Client: The target is a bacterial DUF3224 domain-containing protein.

Target sequence: MSLEPHDDEGEPVPRATGGFHIDSWDQDTIDDREGATIGRVHITKTFHGDLEGTSTADLLTATGQVDGSAAYVAFERFTGTAHGHKGSFVLHHTATGSGGTRSLSWTILPDSGTGDLSGVTGGGDIAIEEDGTHTYVLDYELP

Starting minibinder: QESPEREIRIYLSIAPLFDPEAKEAFVKGFARKFGMAEEEIRRRIAEEFRRIQREALAERRRR

Predicted structure:
């Protein structure tokens, strides 16, 4: 019945939610040959909500011959607080899209946590609300 | 070398997978990179988006 493994009343739920803004988007083309274009994007973000802080993300992208057929892999370093726990961690992020279908993975890189976030594990998702705003959900655990 | 339209197509393919709210950040970076007014960039993005939509619709009708 319970989604969370902890059954003690009053224990924090290790789920961070909130939103973010993209502060910068710097893209370049690496390899623009027939069939697909390989590129990179350097992104910065500011997070609000249960995560408060900033991140940088570096994407390696691929776009195919059909609009909407694309993929990327990325590492994203977040620095700030998660429910008040101060530190940093890295997220491994992948996505693929084709024909209006997409899949996405947003996972904490094991052993990347620092400070009060040392030992953090988990993963999450990014959702688009009906009003177009973006929210994140990050399910995490601390040792 | 320079291909503003190609860069806009790449942005339109990637941003929805990563974060569709990236448009204004892209516009600012693009303006700096190509020395183009932001309003013109928004116009070109809208044009390219409409072209993609028309092409997708036409492809489905042919099938």
């Amino acid at each position: 019945m319970s989604l969370e493994p902890h059954d003690d009343e009053g224990e924090p739920v290790p789920r961070a939610t909130g939103g973010f803004h993209i502060d910068s988007w710097d893209q370049d083309t690496i390899d623009d040959r027939e069939g697909a274009t390989i590129g990179r994007v350097h992104i910065t973000k500011t997070f609000h909500g249960d995560l408060e802080g900033t991140s940088t993300a570096d994407l390696l992208t691929a776009t195919g011959q059909v609009d909407g057929s694309a993929a990327y892999v990325a590492f994203e370093r977040f620095t700030g607080t998660a429910h008040g726990h101060k530190g940093s961690f890295v997220l491994h992020h992948t996505a693929t899209g084709s024909g209006g279908t997409r899949s996405l993975s947003w996972t904490i890189l094991p052993d990347s946590g620092t400070g009060d976030l040392s030992g953090v594990t988990g993963g999450g998702d990014i959702a688009i609300e009906e009003d177009g705003t973006h929210t994140y959900v990050l399910d995490y655990e601390l040792p | 070398q320079e291909s503003p339209e190609r860069e806009i197509r790449i942005y339109l393919s990637i941003a929805p997978l990563f974060d569709p709210e990236a448009k204004e950040a892209f516009v600012k970076g693009f303006a700096r990179k190509f020395g183009m007014a932001e309003e013109e960039i928004r116009r070109r993005i809208a044009e390219e988006f409409r072209r993609i939509q028309r092409e997708a619709l036409a492809e489905r009708r042919r099938r």

Consultant: All structures and binding outcomes here are computational estimates, and none has been measured.

Client: The first step is Glu2Leu, in the binder's opening loop. What happens?

Consultant: Predicted binding is essentially unchanged, so the starting design remains the incumbent. Glutamate has no stable partner, while leucine meets target Thr29. Other contacts come and go, including a lost backbone hydrogen bond from binder Leu17 to target Arg102, so the effects may cancel.

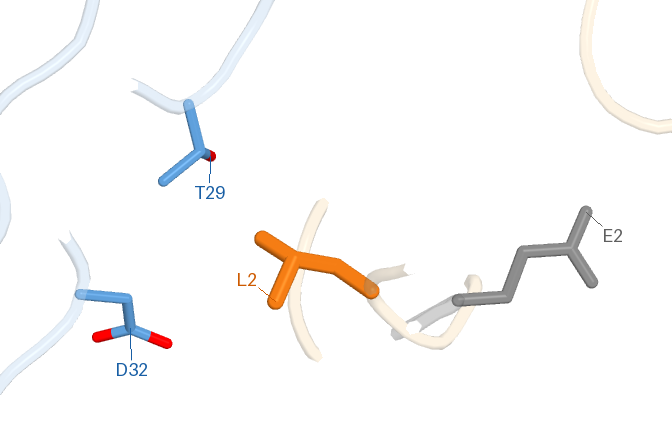
Glu2Leu beside target Thr29 and Asp32, with the old side chain gray, the new one orange and target residues blue. Dashes in these pictures mark polar contacts in a single prediction; a bond that most other predictions lack is treated as absent in the text.

Client: What about Glu21Trp with Ala22Leu, in helix 2?

Consultant: The pair underperforms badly in silico. Binder Glu21 originally rests against target His134, and Ala22 against target Ile22 and Trp25. The variant cannot be placed reliably. Crowding is plausible, but neither change can be blamed alone.

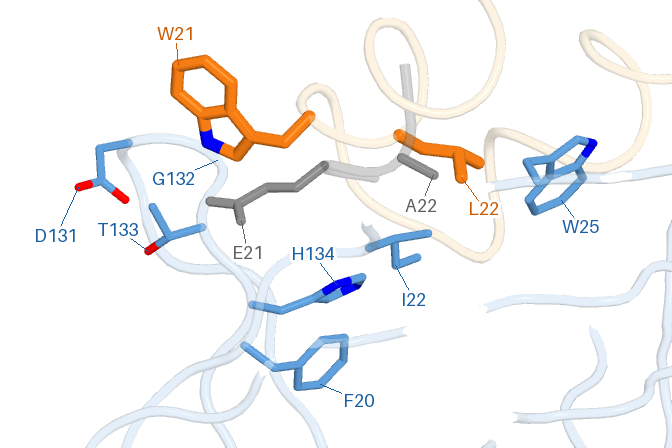
Glu21Trp and Ala22Leu, with target residues including Ile22, Trp25 and His134.

Client: And Ala15Leu in helix 1 with Phe26Leu in helix 2?

Consultant: Together they are predicted to diminish binding. In the incumbent, Ala15 grazes target Trp25, and Phe26 lies against target Trp25 and Gln27. The new binding geometry is uncertain, so contacts cannot tell us which leucine matters.

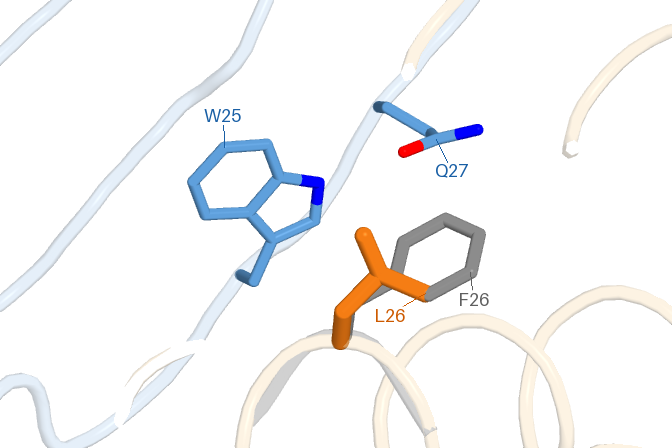
Phe26Leu near target Trp25 and Gln27.

Client: How does Phe26Ala do alone?

Consultant: It is predicted to boost binding greatly and becomes the incumbent. Alanine still touches target Trp25, while binder Phe30 takes over the contact with target Gln27. A small side chain may let the helix settle better, which leucine perhaps cannot.

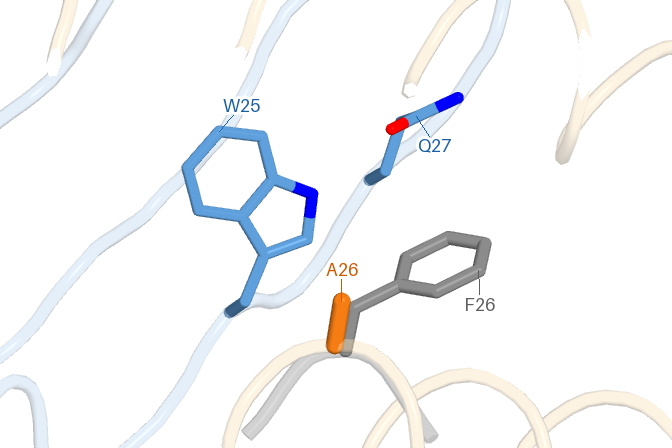
Phe26Ala near target Trp25 and Gln27.

Client: From there, what does Glu7Gly do in helix 1?

Consultant: It underperforms in silico. The backbone hydrogen bond to target Gln27 survives, but the side-chain bonds to target Gln27 and Thr29 disappear. That loss probably matters, and glycine also tends to destabilize helices.

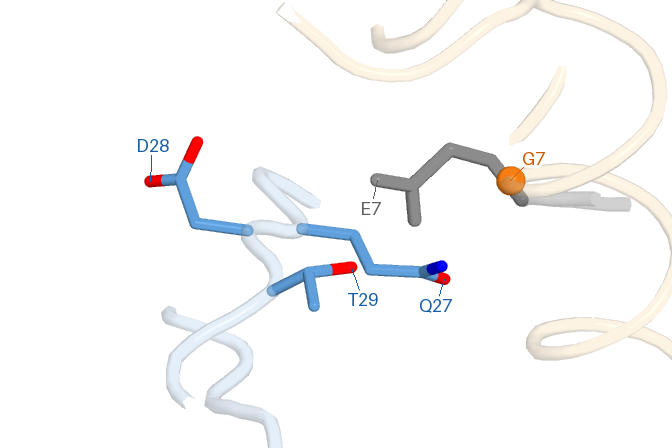
Glu7Gly with target Gln27, Asp28 and Thr29.

Client: What of Glu2Leu, now with Ala26 in the binder?

Consultant: It ties the incumbent in silico and is not kept. Here glutamate touches target Thr29 and sits near the similarly charged Asp32. Leucine touches both without that repulsion, yet no clear advantage follows.

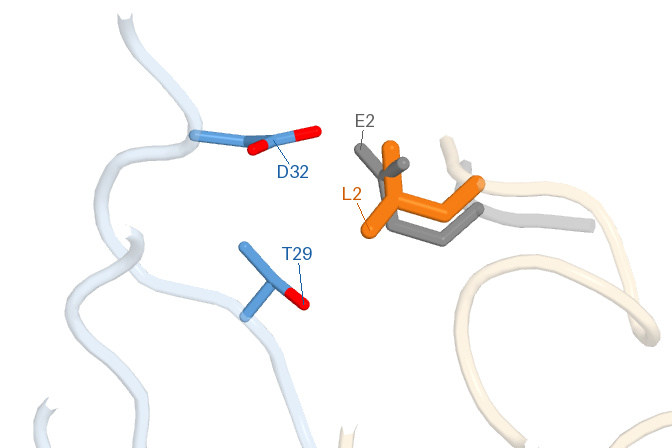
Glu2Leu with target Thr29 and Asp32.

Client: And Glu55Ala, in helix 3?

Consultant: That change is predicted to diminish binding. Glutamate lies near the negative charge of target Asp67, whereas alanine has no lasting contact. Removing repulsion ought to help, so the contacts do not explain this result.

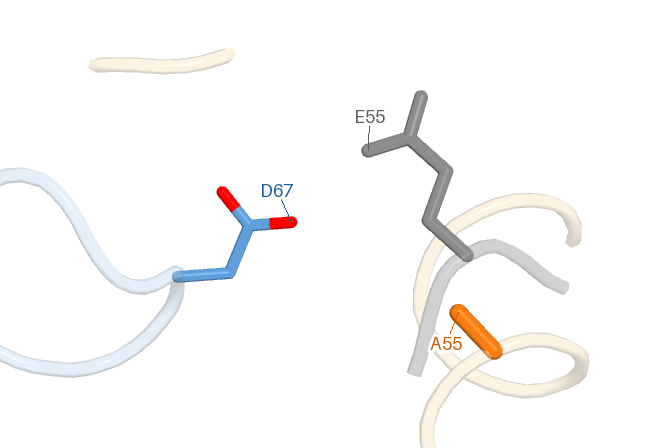
Glu55Ala with target Asp67.

Client: The next step is Ala25His, in helix 2.

Consultant: In silico, it underperforms by a wide margin. Alanine nestles against target Ile22 and Ser24, and the histidine variant has no dependable placement. A ring is probably too bulky for that space.

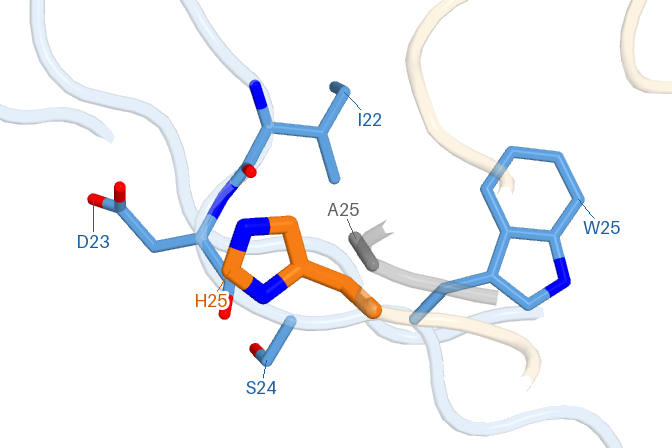
Ala25His with target Ile22, Asp23, Ser24 and Trp25.

Client: What about Phe18Trp, at the end of helix 1?

Consultant: It is predicted to diminish binding sharply. Phenylalanine sits among target Ile22, Trp25, Ile43, Lys45, Leu59 and Tyr72, a mostly hydrophobic pocket. Tryptophan contacts only target Ile128, suggesting that its larger ring does not fit inside.

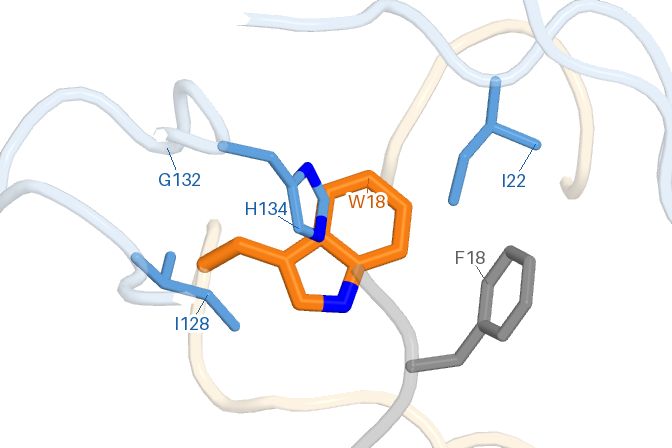
Phe18Trp with target Ile22, Ile128, Gly132 and His134, the old binder superimposed on the new pose.

Client: And Asp19Gly, in the adjoining loop?

Consultant: This one outperforms in silico and becomes the incumbent. Aspartate contacts target Phe20, Ile22 and His134, hydrogen bonding to the last, while glycine only brushes target Ile128. However, the binder's Phe18 backbone and Glu21 now hydrogen bond to target His134, and binder Pro20 meets target Gly132. Glycine's flexibility may let the turn position its neighbors better.

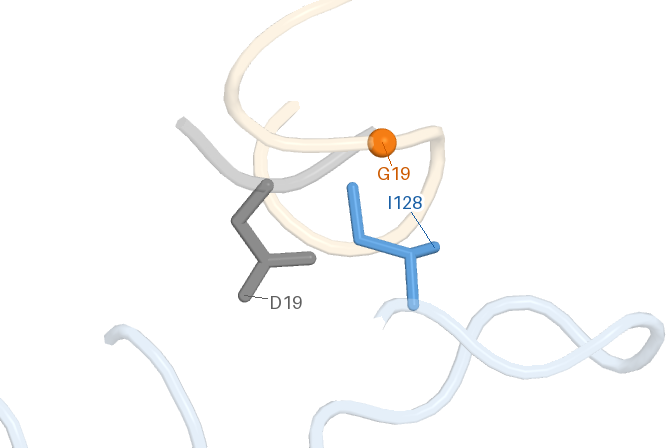
Asp19Gly with target Ile128, the old binder superimposed on the new pose.

Client: How does Ile14Thr fare in helix 1?

Consultant: Predicted binding holds about level, and isoleucine stays. Its contact with target Trp25 and Thr61 gives way to threonine's glancing touches on target Trp25, Thr63 and Ala70. A new hydrogen bond from binder Arg6 to target Thr37 may compensate.

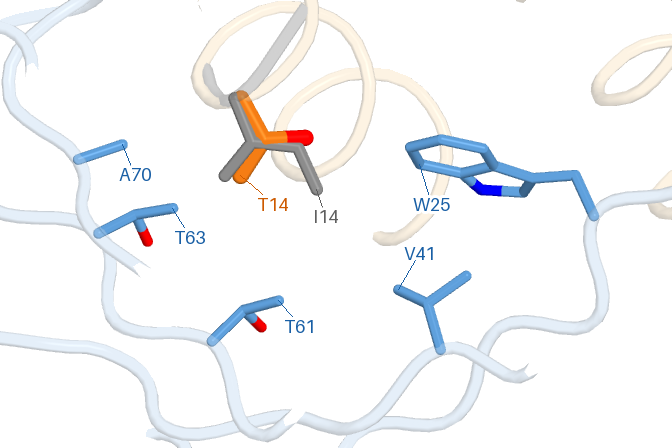
Ile14Thr with target Trp25, Val41, Thr61, Thr63 and Ala70.

Client: And Pro20Gln, at the start of helix 2?

Consultant: It makes little difference in silico, so proline remains. Proline leans on target Gly132, which glutamine merely skims. That contact seems to contribute little.

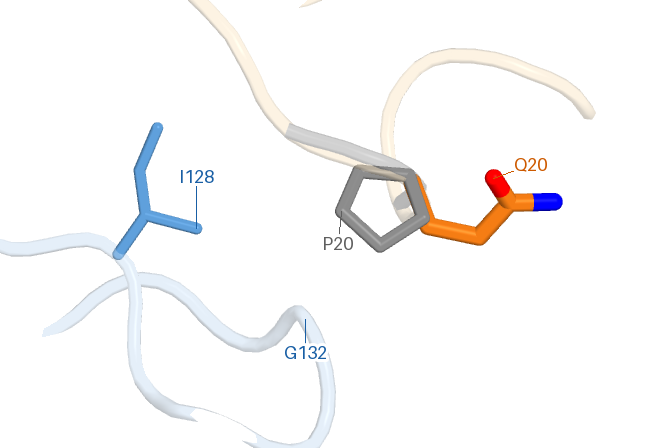
Pro20Gln with target Ile128 and Gly132.

Client: What does Ile41Arg do in helix 3?

Consultant: It underperforms severely in silico. Neither residue has a persistent target contact, so the interface offers no explanation. Replacing a hydrophobic side chain with a charged one might disturb the binder's own fold.

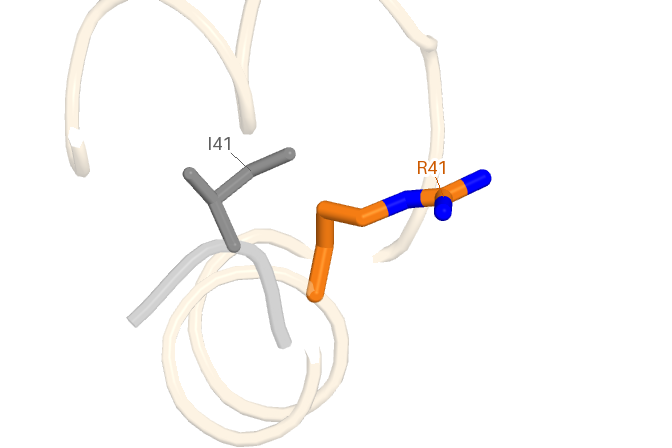
Ile41Arg, the old binder superimposed on the new pose, with no target residue close enough to draw.

Client: How about Tyr11Ser, in helix 1?

Consultant: Serine is predicted to diminish binding substantially. Tyrosine lies against target Trp25, whereas serine scarcely reaches target Gln27, and binder Leu17 also loses its packing against target Arg102. The missing aromatic surface is a likely cause.

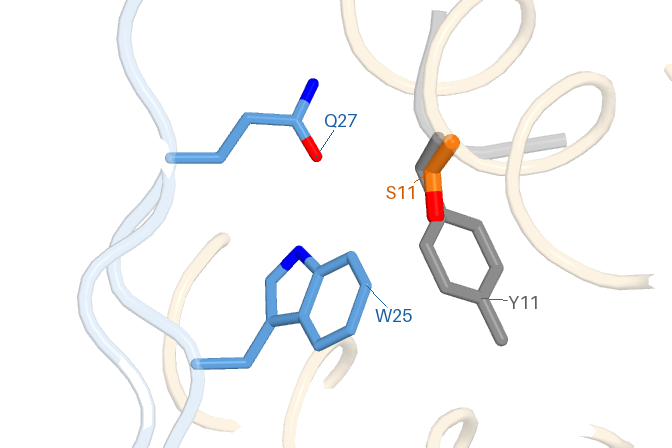
Tyr11Ser with target Trp25 and Gln27.

Client: What happens with Glu2Leu in the opening loop and Glu21Asp in helix 2?

Consultant: The combination is predicted to boost binding, and both changes enter the incumbent. Leucine replaces a glutamate near target Asp28 and rests against target Thr29 and Asp32. Aspartate keeps the hydrogen bonds to target His21 and His134, fits against both, and adds a bond to the backbone of target Ile22. Since Glu2Leu alone is neutral in earlier designs, the shorter acid may matter more, but this step does not isolate it.

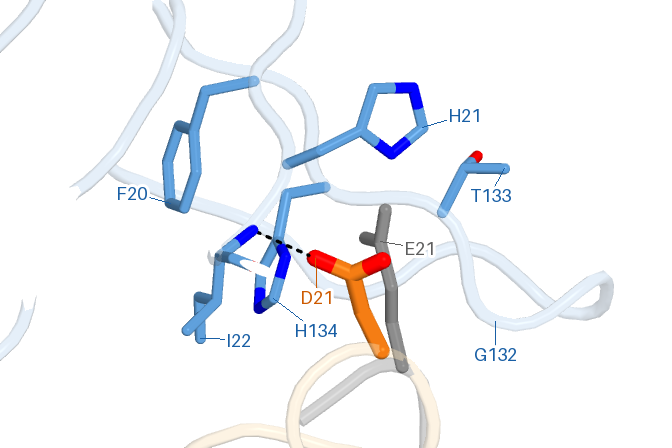
Glu21Asp, with target residues including His21, Ile22 and His134.

Client: And Arg6Met in helix 1 with Asp21Glu in helix 2?

Consultant: That pair underperforms the incumbent in silico. Methionine gives up arginine's salt bridge to target Asp32 and hydrogen bond to target Thr37, only grazing Asp32. Glutamate still engages target His21 and His134 but loses the bond to the target's Ile22 backbone. Either change could be responsible.

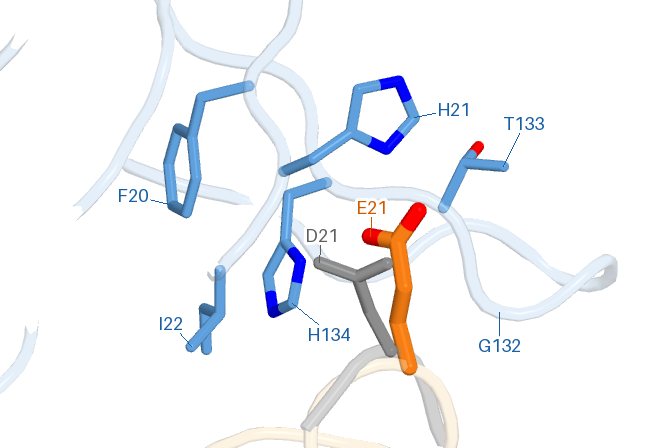
Asp21Glu, with target residues including His21, Ile22 and His134.

Client: Which design is best overall?

Consultant: The one carrying Glu2Leu, Asp19Gly, Glu21Asp and Phe26Ala. It far outperforms the start in silico, with a confidently modelled interface.

Its sequence: QLSPEREIRIYLSIAPLFGPDAKEAAVKGFARKFGMAEEEIRRRIAEEFRRIQREALAERRRR

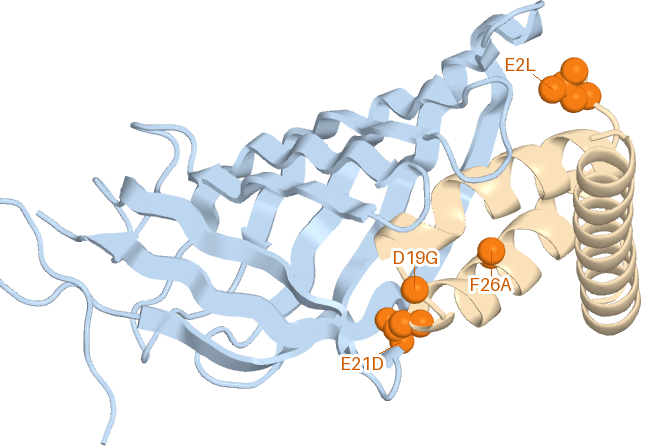
The whole final complex, with the target pale blue, the binder pale orange and side chains that differ from the start as orange spheres.

Client: So what does this target want from a binder?

Consultant: The predictions favor a hydrophobic center: binder Phe18 in the pocket around target Ile43, Leu59 and Tyr72, and an aromatic Tyr11 against target Trp25. Binder Leu17 extends that surface, though it is never varied, and position 14 tolerates threonine. Along helix 2 they favor alanine at 25 and 26, and possibly 22, with glycine in the preceding turn at 19.

Around that center they favor polar partners: binder Glu7 for target Gln27 and Thr29 and, on evidence from paired changes, binder Asp21 for target His21 and His134 and binder Arg6 for target Asp32.

They disfavor tryptophan at binder position 18, rings at 25 or 26, and stripping down the side chains at 7 or 11. They also favor keeping binder Ile41 and Glu55, whose value is not apparent from their target contacts.